Researcher: The target is the RteC protein: MNEFYPNNQRQQDEAERKDRMNKAIGQLGKEMEQLLKLTPEHKNYYWKGTTTDLIEMVYDTYMMCELRDRRGCPFTFKHMIHHVCSVLHVYEPRNPRAYVHRARMRKEVRQTAFLDRYAALMRHDSNPMKSLIGRVSGRD

The starting minibinder is: MREQIRSTRRRMETAVAVYEEAEREGRENGSDPRRVRRELAILVDRYARLRELLRRLERELAAAEAQ

Modeller: All structures and effects described here are computed predictions, and real binding may differ.

Researcher: The first variant is Glu25Asp, in the binder's first helix, where the glutamate forms a salt bridge with target Arg97. What happens?

Modeller: Predicted affinity rises, and this variant becomes the reference, the design on which further mutations are made. Asp25 keeps the negative charge on a shorter side chain and rests against Arg97. That contact alone doesn't explain the gain.

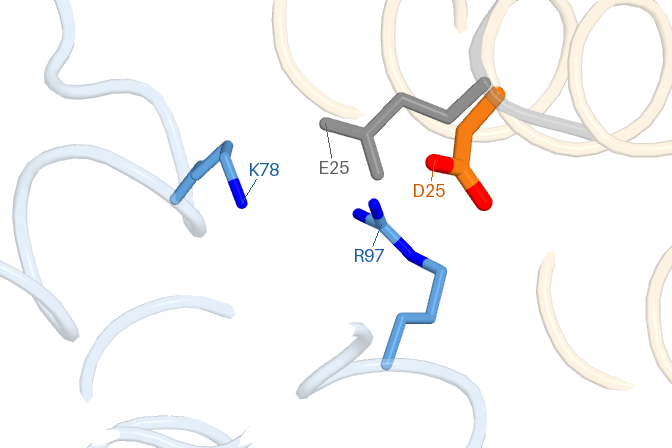
Glu25Asp beside target Lys78 and Arg97, with the old side chain gray, the new one orange and target residues blue. Here and below, any dashes link polar atoms that lie close in one sampled model; a bond that most other predictions lack is treated as absent in the text.

Researcher: What about Glu39Arg with Leu43Tyr, in the second helix? Both original residues touch target Met63, and Glu39 also bonds to target Tyr59 and Arg97.

Modeller: Predicted affinity falls sharply, and no reliable binding arrangement emerges. Arginine may repel Arg97, and tyrosine may crowd Met63, but their effects can't be separated.

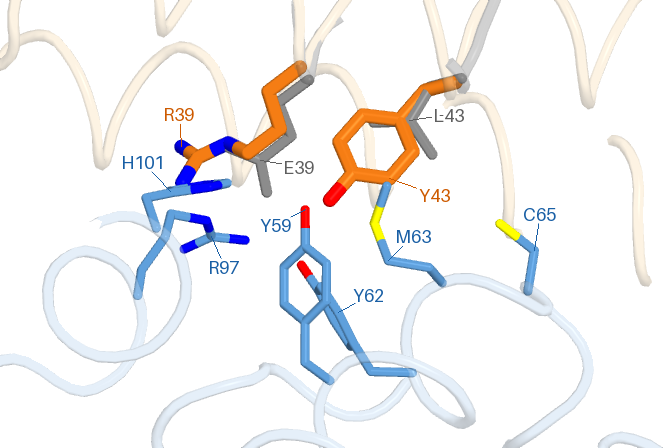
Glu39Arg and Leu43Tyr laid onto the reference pose, near target Tyr59, Met63 and Arg97.

Researcher: And Arg35Gly with Val36Asn? In the second helix, Arg35 lies against target His101, while Val36 has no steady partner.

Modeller: The pair raises predicted affinity, so both join Asp25 in the reference. The new residues only graze His101, but binder Asp32 now touches it, binder Glu39 hydrogen-bonds to it, and binder Glu21 gains a salt bridge to target Arg97. Removing a long, positive side chain may let these acids approach a basic patch.

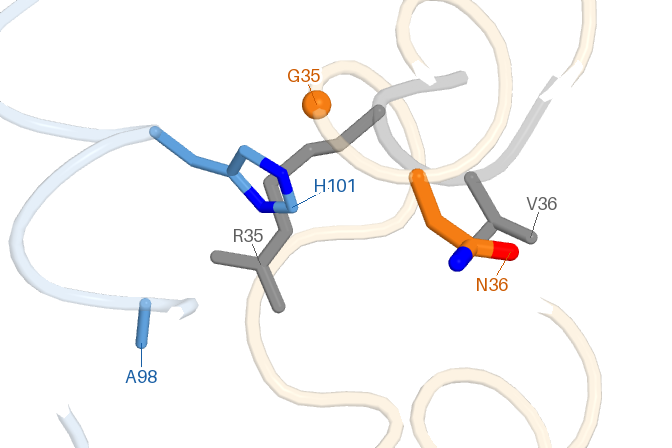
Arg35Gly and Val36Asn with target Ala98 and His101.

Researcher: Thr14, in the binder's first helix, touches target Cys65 and Pro74 and hydrogen-bonds to Arg68. What does Thr14Ile do?

Modeller: Predicted affinity holds about level, and the reference keeps threonine. Isoleucine lies against the same three loop residues plus target Glu66, so extra packing may offset the lost hydrogen bond.

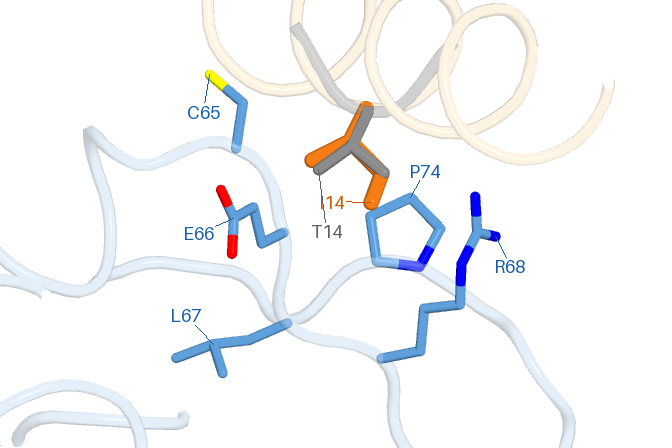
Thr14Ile among target Cys65, Glu66, Arg68 and Pro74.

Researcher: How about Asp25Tyr with Leu43Asp? Asp25 rests on target Arg97, and Leu43 on target Met63.

Modeller: There is a large fall in predicted affinity. The binder sits differently, with Tyr25 lacking a steady contact and Asp43 touching target Thr76 and hydrogen-bonding to Tyr62 and the Phe77 backbone. A charge probably suits the methionine surface poorly, though losing the acid near Arg97 could also matter.

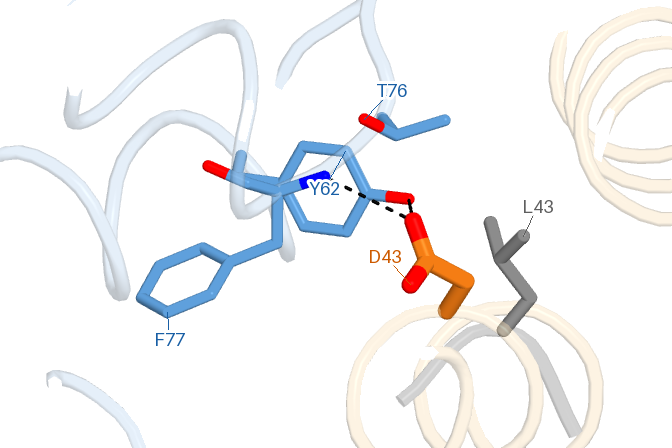
Leu43Asp near target Tyr62, Thr76 and Phe77, with the old binder laid onto the new pose.

Researcher: Take Val18Asn with Glu39Ile. Val18, in the first helix, covers target Tyr62 and Cys65. Glu39 bonds to target Tyr59, Arg97 and His101.

Modeller: Predicted affinity falls steeply. Asn18 only brushes Tyr62, and Ile39 hardly reaches target Tyr59, Met63 and Arg104. The binder shifts, and its Ala15 and Ala17 lose their contacts. Isoleucine cannot replace glutamate's polar bonds, a likely cause, although Asn18 may contribute.

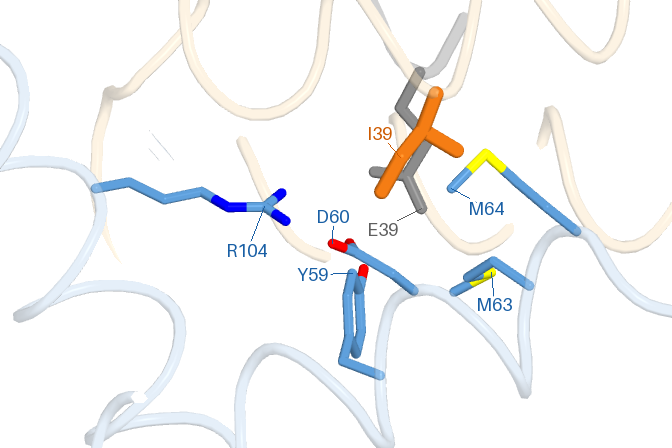
Glu39Ile near target Tyr59, Met63 and Arg104, with the old binder laid onto the new pose.

Researcher: What of Arg11Val with Ala22Gln, both in the first helix? Arg11 forms a salt bridge with target Glu66, touches Cys65 and bonds to the Met64 backbone. Ala22 just reaches target Arg97.

Modeller: Here predicted affinity falls. Val11 still touches Cys65 and Glu66 but makes neither polar bond. Gln22 hydrogen-bonds to Arg97, while binder Glu39 leaves target Met63 and Arg97 and pairs with Arg104. Either the lost arginine bonds or this rearrangement could be responsible.

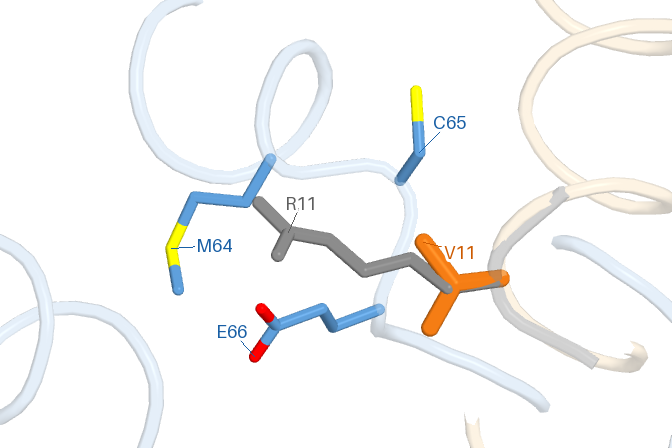
Arg11Val beside target Met64, Cys65 and Glu66.

Researcher: And Ala22Tyr alone, at that same spot on the edge of target Arg97?

Modeller: Predicted affinity falls a long way. Tyr22 lies against Arg97, makes a backbone hydrogen bond with it and also bonds to target His101. However, binder Glu21 loses its salt bridge to Arg97, and binder Glu39 no longer packs against Arg97 or Met63. The large ring seems to disrupt more valuable contacts than it adds.

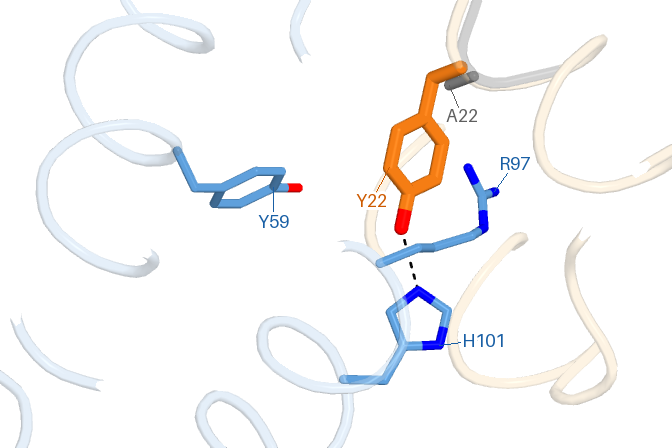
Ala22Tyr with target Tyr59, Arg97 and His101.

Researcher: Val18Gly removes the side chain lying on target Tyr62 and Cys65. How does it fare?

Modeller: Predicted affinity is about the same, so valine stays. Gly18 makes a backbone hydrogen bond with Tyr62. Binder Glu21 trades its Tyr62 bond for bonds to target Thr76 and the Lys78 backbone, while binder Glu39 loses its Tyr59 bond and Met63 contact. The gains may balance the losses.

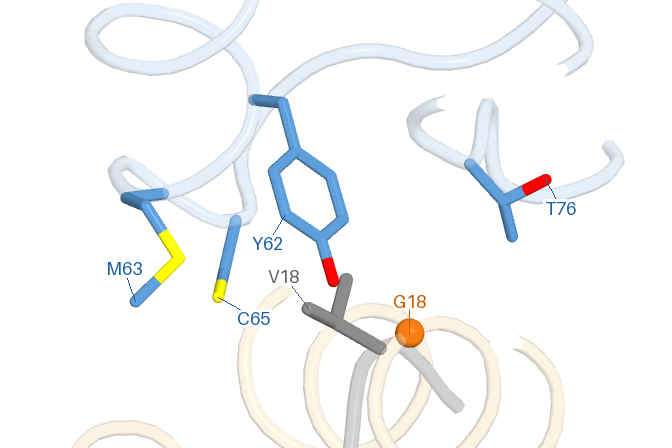
Val18Gly near target Tyr62, Met63, Cys65 and Thr76.

Researcher: Consider Arg11Trp with Arg46Val. Arg11 holds target Met64 through Glu66, and Arg46, in the second helix, bonds to the backbone of target Met63.

Modeller: This pair brings a sharp fall in predicted affinity. Trp11 settles against target Arg68 and Pro74 and bonds to the Gly72 backbone, while Val46 touches target Cys65. The binder slides, taking its Thr14 and Ala15 off Cys65. Replacing a salt bridge with a bulky ring may pull the first helix out of register.

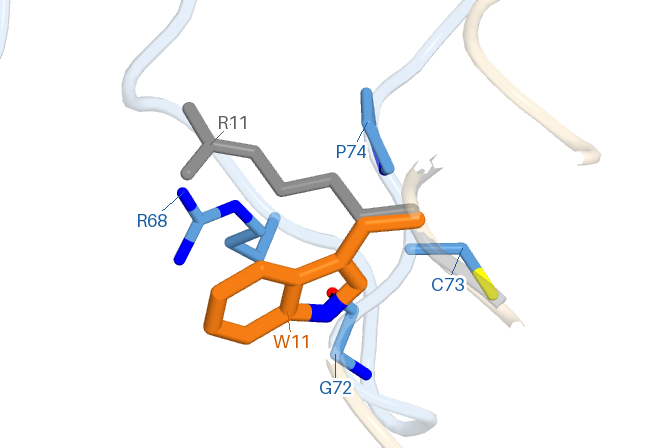
Arg11Trp near target Arg68, Gly72 and Pro74, with the old binder laid onto the new pose.

Researcher: What about Thr14Arg with Ala22Thr? Thr14 sits among target Cys65, Arg68 and Pro74, and Ala22 skims target Arg97.

Modeller: Predicted affinity falls greatly, and the binder's placement is too uncertain to read contacts from. Arg14 might repel Arg68, or branched Thr22 might crowd Arg97.

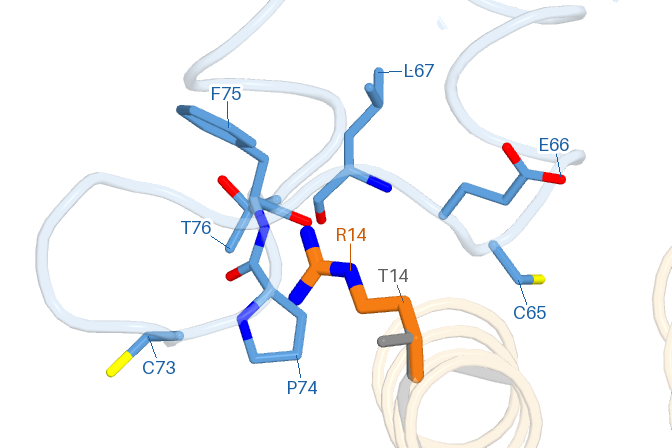
Thr14Arg laid onto the reference pose, near target Cys65, Glu66 and Pro74.

Researcher: And Ala17Lys with Glu39Tyr? Ala17, in the first helix, touches target Pro74, and Glu39 links target Tyr59, Arg97 and His101.

Modeller: Predicted affinity falls, and the binder adopts another pose. Lys17 finds no lasting partner. Tyr39 lies against target Tyr59, Met64 and Arg104 and hydrogen-bonds to Asp60. This fits a need for an acid at binder position 39, though the lysine may share the blame.

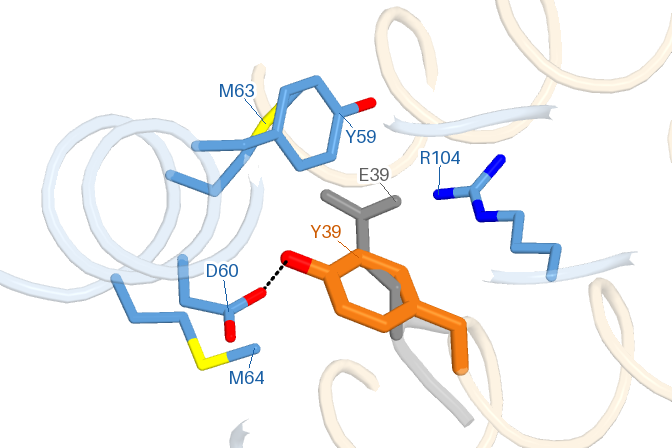
Glu39Tyr near target Tyr59, Asp60, Met64 and Arg104, with the old binder laid onto the new pose.

Researcher: How does Val18Ala with Gly35Arg compare? Val18 contacts target Tyr62 and Cys65, and Gly35 grazes target His101.

Modeller: It lowers predicted affinity. Ala18 keeps only Tyr62, Arg35 returns to His101, and binder Glu39 loses its bond to that histidine. Since even glycine is tolerated at position 18, the restored arginine is the likelier cause.

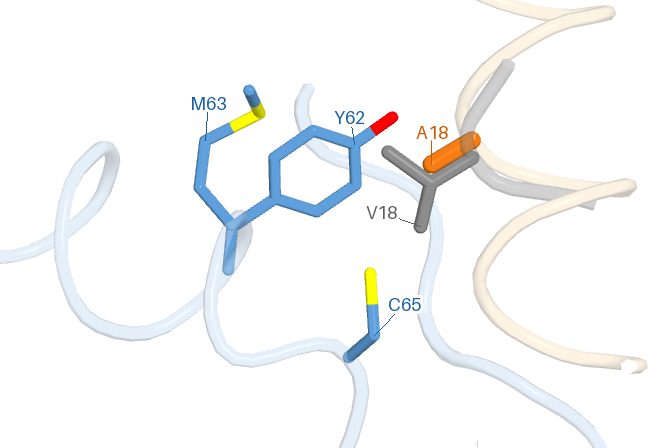
Val18Ala beside target Tyr62, Met63 and Cys65.

Researcher: What happens with Glu21Phe and Arg38Glu? Glu21, in the first helix, bonds to target Tyr62, Arg97 and the Phe77 backbone, and touches Thr76. Arg38, in the second, sits near the like charge of target Arg104.

Modeller: Predicted affinity falls. Phe21 retains only the Thr76 contact, and Glu38 scarcely meets target Arg104 and Met105. Losing Glu21's polar bonds probably outweighs any relief of repulsion.

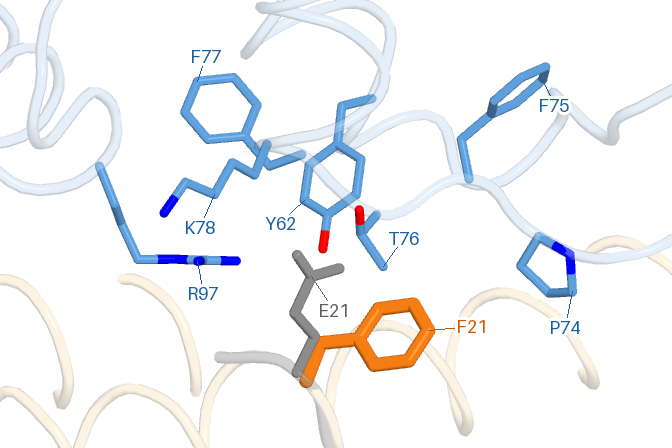
Glu21Phe among target Tyr62, Thr76, Phe77 and Arg97.

Researcher: And Asn36Ser with Arg46Val? Asn36 lightly touches target His101, and Arg46 bonds to the backbone of target Met63.

Modeller: Predicted affinity hardly moves, and the reference stands. Ser36 still grazes His101, and Val46 brushes target Met63 and Cys65. The arginine's bond appears dispensable, which points to tryptophan as the main problem in the earlier Arg11Trp variant.

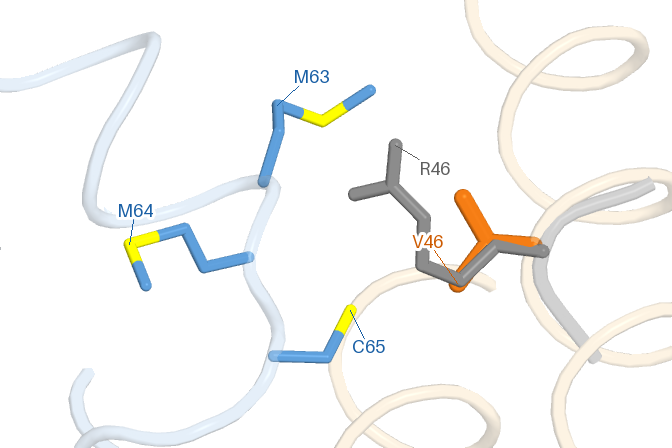
Arg46Val with target Met63, Met64 and Cys65.

Researcher: What about Arg11Pro with Glu21Pro? Among their other contacts, these residues form salt bridges with target Glu66 and Arg97, respectively.

Modeller: Predicted affinity falls heavily, with no dependable pose. Proline can form neither bridge and lacks the backbone hydrogen a helix uses, so two of them probably distort the first helix as well.

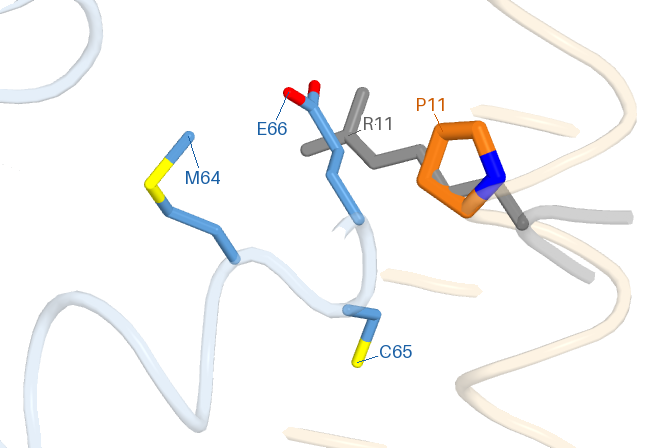
Arg11Pro beside target Met64, Cys65 and Glu66.

Researcher: How about Asp32Ser with Arg46Met? Asp32, in the binder's loop, rests on target His101, and Arg46 has its bond to the backbone of target Met63.

Modeller: Predicted affinity rises, and both mutations enter the reference. Ser32 stays against His101, Met46 lies on target Cys65, and binder Glu21 gains packing against target Phe77. A flexible, nonpolar methionine plausibly suits the cysteine, but neither mutation can be credited alone.

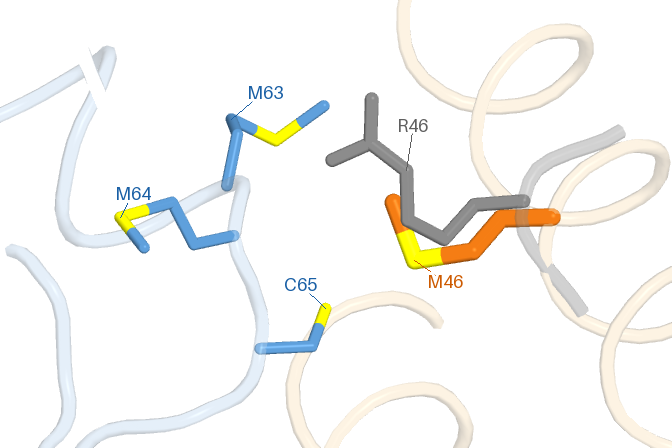
Arg46Met with target Met63, Met64 and Cys65.

Researcher: Which design ranks highest overall?

Modeller: The one carrying Glu25Asp, Asp32Ser, Arg35Gly, Val36Asn and Arg46Met, whose predicted affinity is far above the start's and whose interface is modelled with confidence.

Its sequence is: MREQIRSTRRRMETAVAVYEEAERDGRENGSSPRGNRRELAILVDMYARLRELLRRLERELAAAEAQ

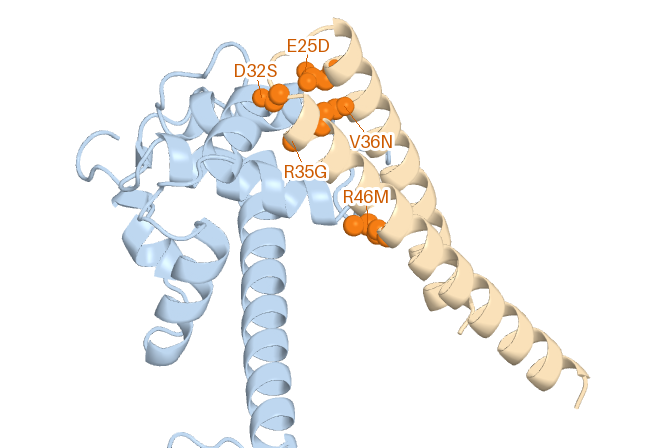
The whole final complex, with the target pale blue, the binder pale orange and side chains that differ from the start as orange spheres.

Researcher: What does this target want from a binder?

Modeller: The predictions favor glutamates at binder positions 21 and 39, sharing target Arg97 and hydrogen-bonding to its neighbors Tyr62, Tyr59 and His101. They also favor arginine at 11, facing target Glu66. Every replacement at these three positions comes with a second mutation, so their importance is inferred.

Around the target's basic patch, the binder does best with short side chains: alanine at 22, aspartate at 25, serine at 32 and glycine at 35. Over target Met63 and Cys65, the favored binder residues are nonpolar, as in Ile42, Leu43 and Met46. There is some latitude at binder position 14, which accepts isoleucine, and at 18, which accepts glycine.

The predictions argue against bulk at 22 and, less directly, against arginine at 35, an acid at 43 and prolines in the first helix. They give little reason to add a contact if it pulls the two glutamates away from target Arg97.